# Tuning a nanobody against ThiS

The target was the thiamine biosynthesis protein ThiS from Pseudomonadota.

Target sequence: MPRIAFTTHLEALGPVDPTPYAARTVDELLKAVAADYPRITAYVLDDQRRVRKHIAIFVDDVMQPRETALATLLDDDSEVYVMQALSGG

Starting nanobody, numbered sequentially along the chain: EVQLVESGGGLVQPGGSLRLSCAASGFILDYYDMSWVRQAPGKGLEWIGTILDSGKTLYNPSLKSLVTISRDNSKNTLYLQMNSLRAEDTATYYCAASPSGTVFIDDGDYLYWGQGTTVTVSS

All structures and binding changes described here were predicted by computer, and none was measured at the bench.

## CDR3 and its neighboring loops at the target's last strand

Mutant T102Y was predicted to bind about as well as the starting nanobody. In the binder's CDR3 loop, Thr102 rested against the target's Leu86, and the larger tyrosine reached Gln84 as well. The extra contact brought no clear benefit, so the starting design remained the parent sequence, the one on which the next mutant was built.

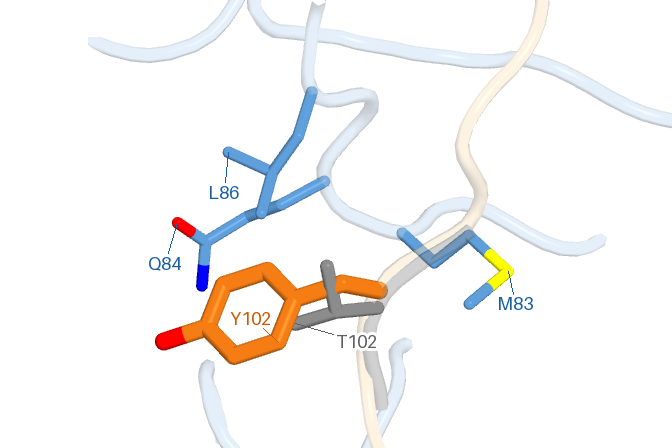
T102Y beside target Met83, Gln84 and Leu86, with the old side chain in gray, the new one in orange and target residues in blue. Here and below, any dashes link polar atoms that lie close in one sampled model; only those that persist from model to model count as bonds in the text.

When D33N and L52D were introduced together, predicted binding declined sharply. In the parent, Asp33 of CDR1 only grazed the target's Met83, while Leu52 of CDR2 lay against its Tyr81. The mutant could not be placed reliably on ThiS. Putting a charge where leucine had met an aromatic ring was a plausible cause, but neither mutation was tested alone.

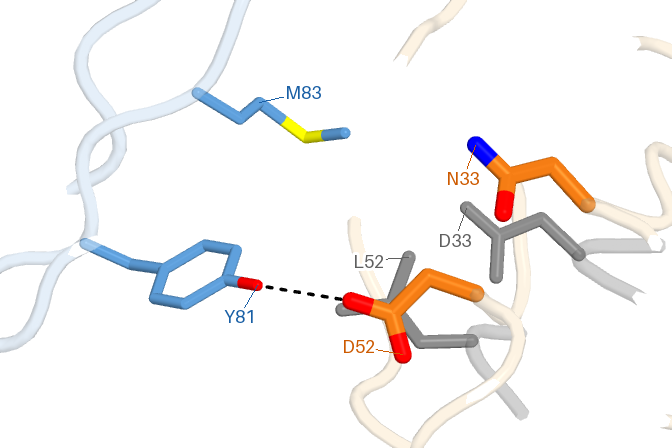
L52D and D33N with target Tyr81 and Met83.

Predicted binding after V103I improved. The binder's Val103 formed backbone hydrogen bonds with target Gln84 and Leu86, and its side chain touched Met83. Isoleucine kept all of this and also reached Ala85. It is β-branched like valine but one carbon larger, so it probably filled this hydrophobic patch better while suiting the same extended backbone. V103I joined the parent sequence.

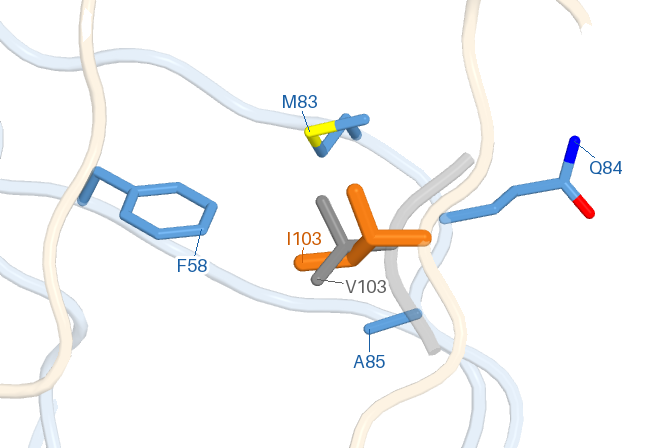
V103I among target Phe58, Met83, Gln84 and Ala85.

## CDR2 along the Asp61 loop

Mutant Y59R behaved as a weaker binder in the prediction. The binder's Tyr59 paired its backbone with those of target Asp61 and Met63, and arginine did the same. Over in CDR3, Ile103 lost its backbone hydrogen bond to target Gln84, while Asp106 gained a hydrogen bond to target Ser87. The tyrosine side chain may have helped position the binder indirectly, and it was retained.

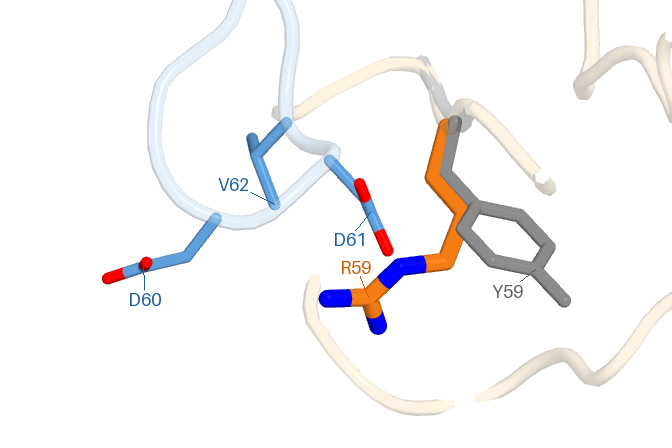
Y59R next to target Asp60, Asp61 and Val62.

## CDR3 and the target's tail

When G108L and L111E were introduced into the parent sequence, computed binding improved. Neither CDR3 position made a lasting contact with ThiS, before or after. Elsewhere in the loop, Thr102 gained contact with target Ala85 and Ile103 with target Phe58, while hydrogen bonds from Ser100 to target His9 and from Asp107 to target Gly88 disappeared. The pair may have changed how the loop settled, though their separate roles were unknown. Both were carried forward.

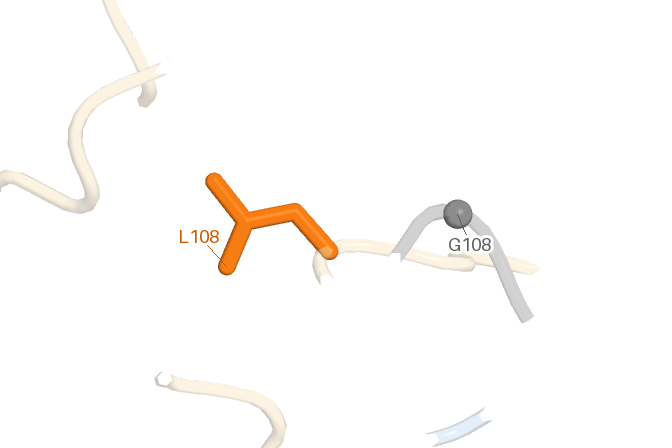
G108L, with no target residue near enough to be drawn.

Modelled binding after I103D and D109G deteriorated greatly, and no reliable bound arrangement emerged. The binder's Ile103 had been nestled against target Phe58, Met83 and Ala85, whereas its Asp109 had no consistent partner. Burying a carboxylate in that nonpolar patch would be costly, although this mutant alone could not separate the effects of the mutations.

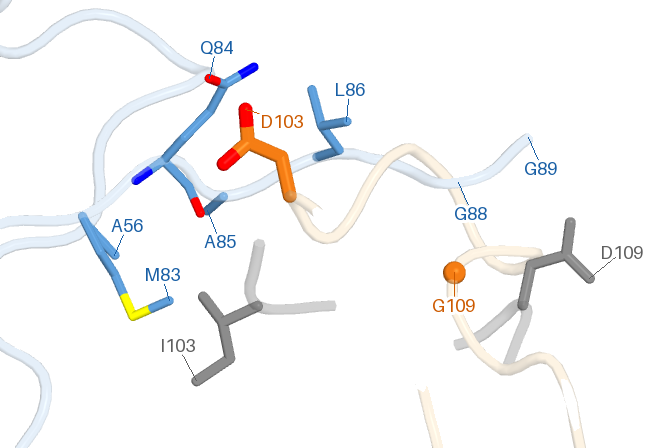
I103D and D109G overlaid on the parent's pose, with target residues including Met83, Ala85, Gly88 and Gly89.

Mutant T102Y, now made in the updated parent sequence, was predicted to be an equivalent binder. Tyrosine kept the contact with target Leu86 and traded Ala85 for Gln84. Small gains in CDR3, with target Met63 and Ser87, came alongside lost CDR2 contacts with Met83 and Tyr81. These shifts seemed to cancel out, and threonine stayed.

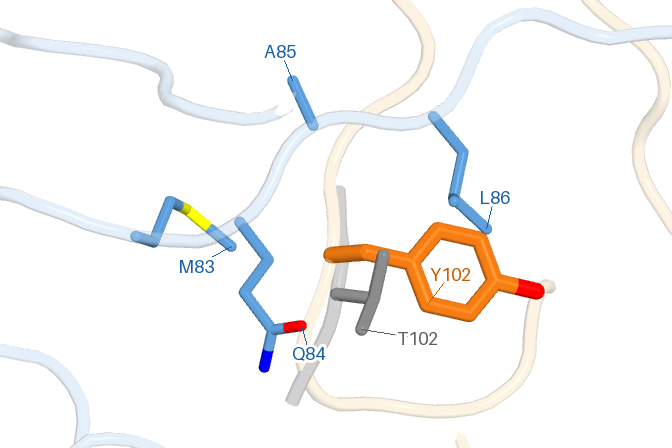
T102Y with target Met83, Gln84, Ala85 and Leu86.

## CDR2 at the target's Phe58 and Tyr81

When L58D was introduced, predicted binding fell steeply. The binder's Leu58 had lain against target Phe58, Asp61 and Tyr81, but the aspartate mutant had no dependable position on ThiS. The mutation probably removed a nonpolar cover from the aromatic rings while bringing a negative charge close to Asp61.

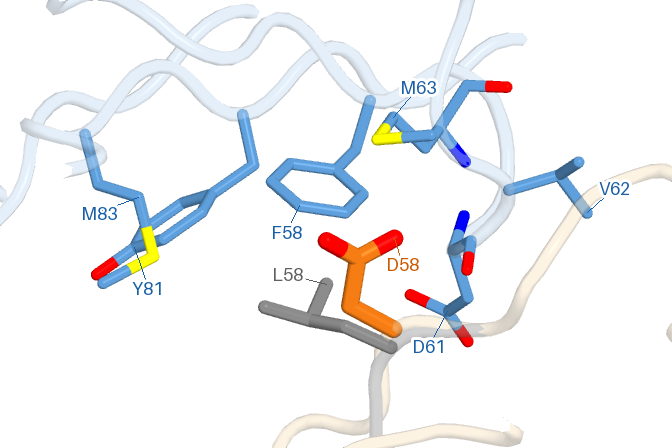
L58D overlaid on the parent's pose, with target residues including Phe58, Asp61 and Tyr81.

Computed binding after Y59I deteriorated severely. The backbone hydrogen bonds to target Asp61 and Met63 survived, but binder residues Leu52, Leu58 and Thr102 lost their respective contacts with target Met83, Tyr81 and Ala85. As with arginine, the losses appeared away from the mutation, suggesting that Tyr59 supported the shape of the wider binding surface.

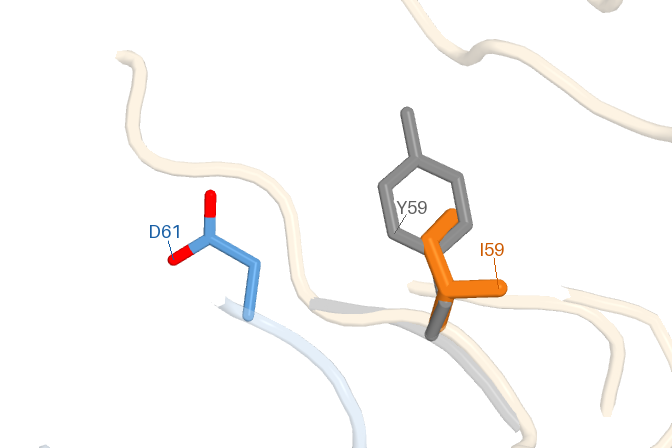
Y59I beside target Asp61.

## CDR3 from the target's His9 to Gly88

Mutant G101R was predicted to be a much poorer binder. The binder's Gly101 had only brushed target Thr7, His9, Met83 and Gln84. Arginine formed a hydrogen bond to Thr8 and leaned on His9, but binder Leu52 lost touch with target Met83, and Ile103 with Ala85. The new contacts apparently came at the expense of the hydrophobic fit.

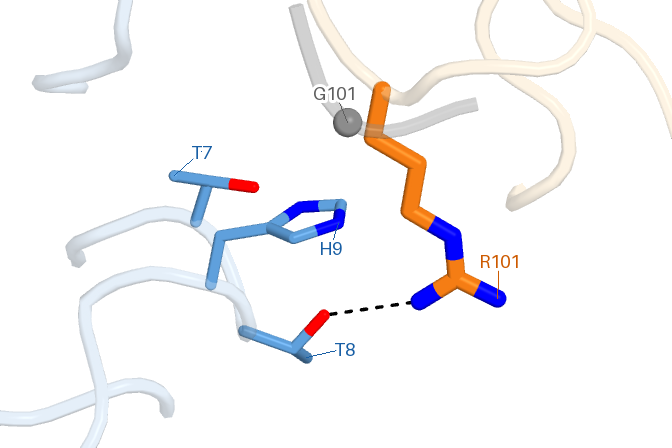
G101R with target Thr7, Thr8 and His9.

When G101M was introduced into the parent sequence, modelled binding also declined sharply. Methionine settled against target His9, and the binder's Ile103 again lost contact with target Ala85. Since charged and nonpolar side chains fared alike, this position probably needed the small size or backbone freedom of glycine.

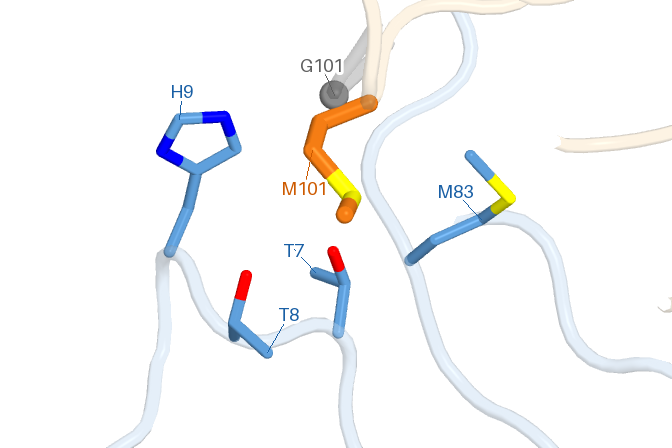
G101M with target Thr7, Thr8, His9 and Met83.

Predicted binding after I103V, a return to the starting residue, weakened. Valine touched the same target residues as isoleucine, namely Phe58, Met83 and Ala85, and kept the backbone pairing with Gln84 and Leu86. The contacts therefore did not explain the difference, but it agreed with the earlier preference for isoleucine, which may have filled the space more snugly.

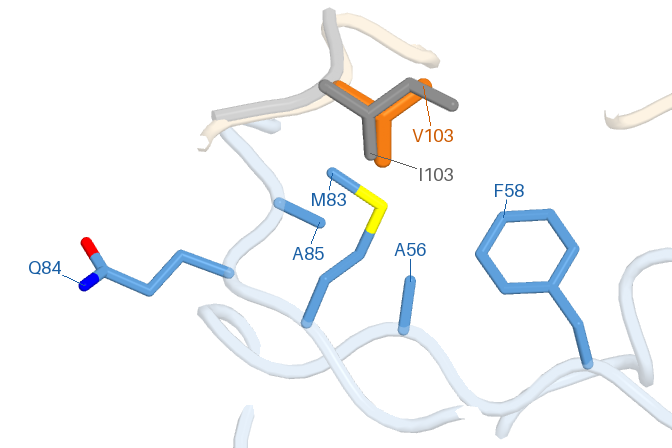
I103V among target Ala56, Phe58, Met83, Gln84 and Ala85.

Mutant D109G behaved as a compromised binder in the model. Neither aspartate nor glycine held a stable contact with ThiS, yet binder Thr102 slipped away from target Ala85, and Ile103 from target Phe58. Asp109 may have helped organize CDR3 in a way that flexible glycine could not.

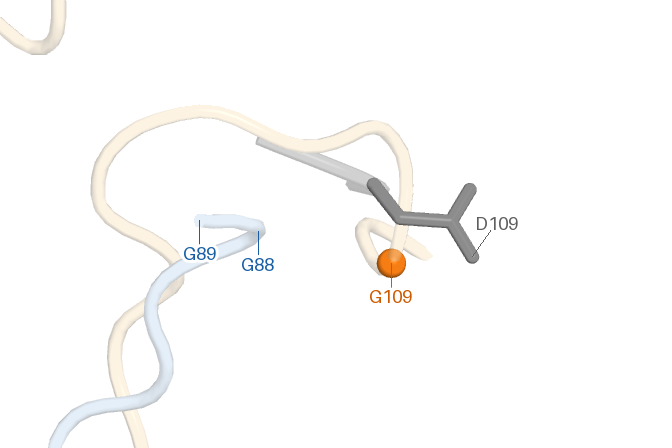
D109G near target Gly88 and Gly89.

## Around the target's Met63 and Met83

When Y59W and I105V were introduced together, predicted binding dropped a long way. Tryptophan preserved the backbone hydrogen bonds to target Asp61 and Met63 and added packing against Asp61. Valine at binder position 105 still touched Met63, as isoleucine had. These contacts offered no explanation for the loss, and it could not be assigned to either mutation.

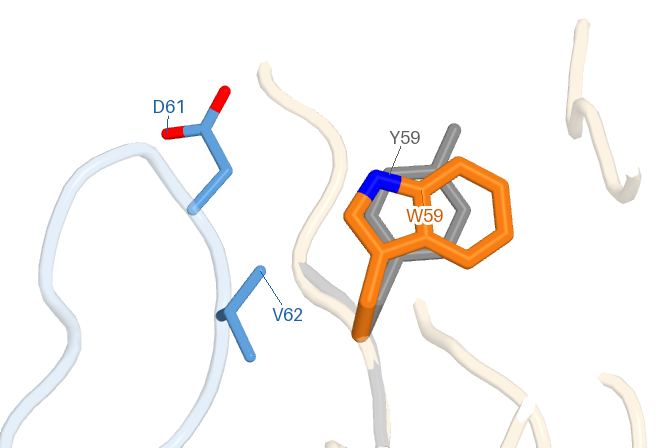
Y59W beside target Asp61 and Val62.

Modelled binding after I103D alone deteriorated greatly. Aspartate formed a hydrogen bond to target Thr7 and touched Gln84, but gave up isoleucine's packing against Phe58, Met83 and Ala85, along with the backbone pairing to Gln84 and Leu86. Contacts also shifted elsewhere in CDR3, in CDR2 and in the framework. This mutation was thus enough for a large predicted loss without D109G, probably because a charge was poorly suited to the hydrophobic patch.

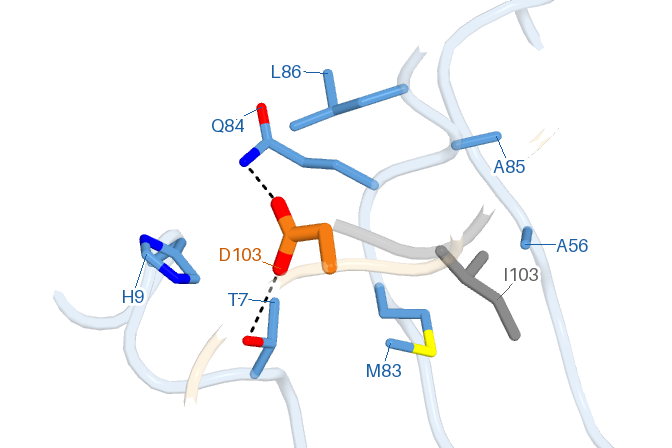
I103D with target residues including Thr7, Met83, Gln84 and Ala85.

The mutant combining T102S and I103Y was predicted to be a far weaker binder. Serine barely reached target Leu86, where threonine had rested against both Ala85 and Leu86. Tyrosine kept only the contact with target Met83 and lost the backbone pairing. New interactions farther along CDR3, including a salt bridge from Asp106 to target Arg66, did not compensate. The ring may have been too bulky for isoleucine's niche, although T102S could also have contributed.

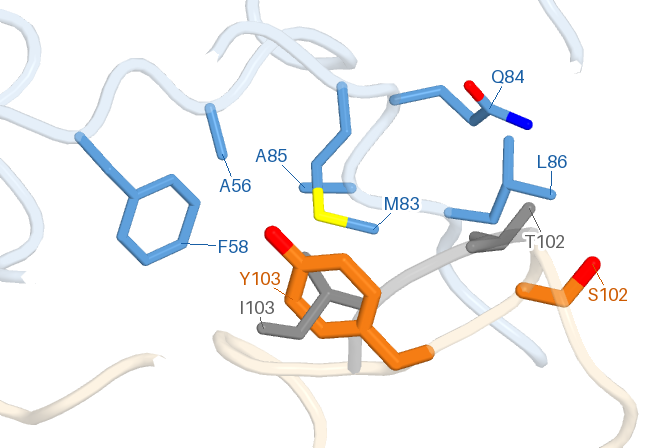
I103Y and T102S with target residues including Phe58, Met83, Ala85 and Leu86.

## The rim of the interface

When T57N and D109L were introduced into the parent sequence, computed binding declined. Binder position 57 skimmed target Asp61 both before and after, and Leu109 made only a glancing contact with target Gly88. CDR3 gained hydrogen bonds to target His9 and Ser87, but its Thr102 lost contact with Ala85. That loss echoed D109G and fitted a structural role for Asp109, though an effect of T57N could not be excluded.

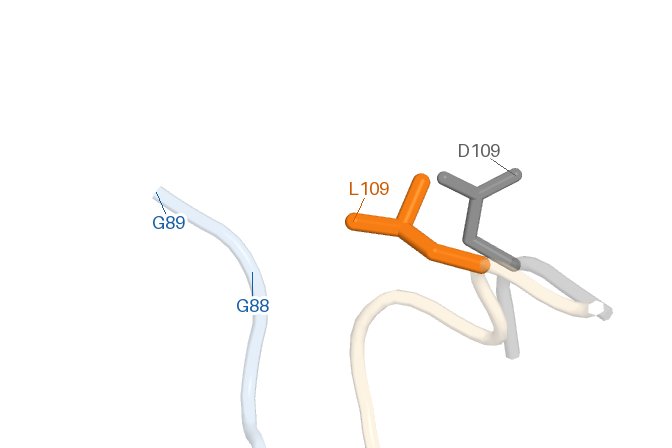
D109L near target Gly88 and Gly89.

Predicted binding after D106Y improved. In the parent sequence, Asp106 had no persistent contact with ThiS, whereas tyrosine lay against target Arg66 and Ala85. An aromatic ring offers a broad surface to an arginine side chain and an alanine methyl group, and this apparently outweighed a lost contact between binder Leu58 and target Tyr81. D106Y was carried forward.

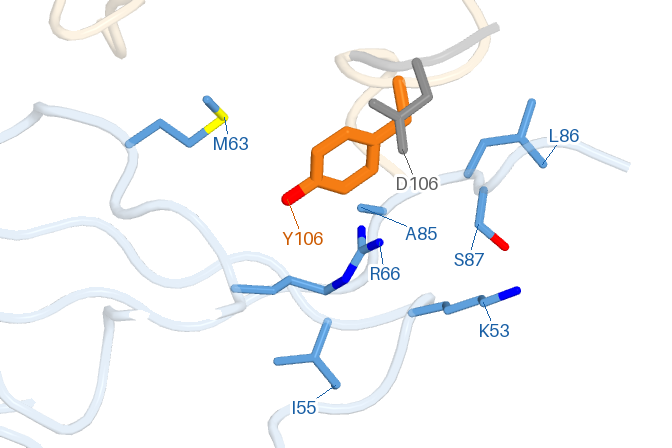
D106Y with target residues including Met63, Arg66, Ala85 and Ser87.

The mutant carrying T102K and D107T behaved much like the parent sequence in the prediction. Lysine kept threonine's contact with target Gln84 but not those with Ala85 and Leu86. Thr107 formed a hydrogen bond to the backbone of target Gly88, replacing aspartate's packing against Leu86 and Gly88, and binder Leu52 lost contact with target Tyr81. The interface seemed to tolerate these exchanges, but neither mutation was kept.

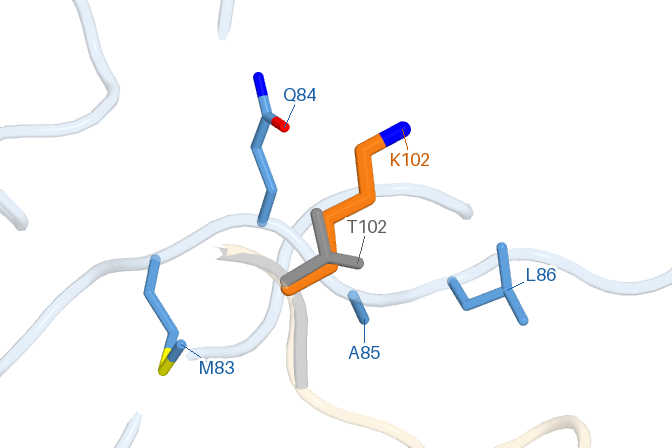
T102K beside target Met83, Gln84, Ala85 and Leu86.

## The interface as a whole

The best design carried V103I, D106Y, G108L and L111E. It was predicted to bind far better than the starting nanobody, and its interface was modelled with confidence.

Final sequence: EVQLVESGGGLVQPGGSLRLSCAASGFILDYYDMSWVRQAPGKGLEWIGTILDSGKTLYNPSLKSLVTISRDNSKNTLYLQMNSLRAEDTATYYCAASPSGTIFIYDLDYEYWGQGTTVTVSS

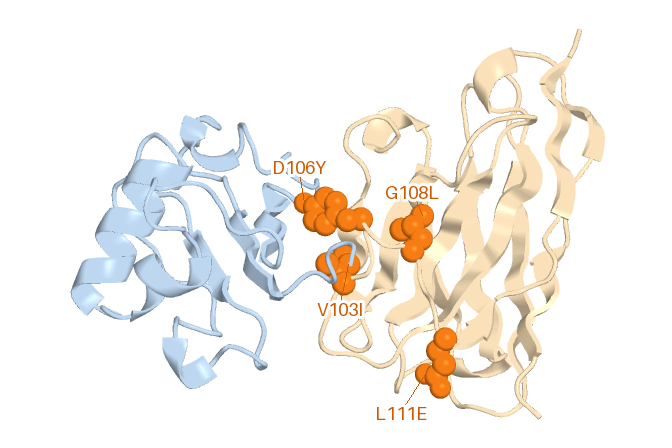
The final complex, with ThiS in pale blue, the nanobody in pale orange and the side chains that differ from the start as orange spheres.

The predictions favored a binder that paired its backbone with two stretches of ThiS and covered the hydrophobic surface between them. Binder Tyr59 paired with target Asp61 and Met63, and binder Ile103 with target Gln84 and Leu86. Isoleucine was the best side chain tried at 103, where it met target Phe58, Met83 and Ala85. The predictions also favored nonpolar leucine at binder position 58, against target Phe58, and aromatic tyrosine at 106, against target Arg66 and Ala85. Around these, binder Leu52 covered target Tyr81 and Met83, binder Trp47 and Ile105 met target Met63, and binder Lys56 formed a salt bridge with target Asp61, though none of these was probed alone.

Side chains with little direct contact mattered too. The predictions favored keeping the binder's Tyr59, Gly101 and Asp109, and adopting Leu108 and Glu111 as a pair, while position 102 allowed some variety. They argued against aspartate at 58 or 103, long side chains at 101 and replacing the tyrosine at 59. New polar contacts at the rim did not rescue predicted binding when the fit around Ile103 was lost.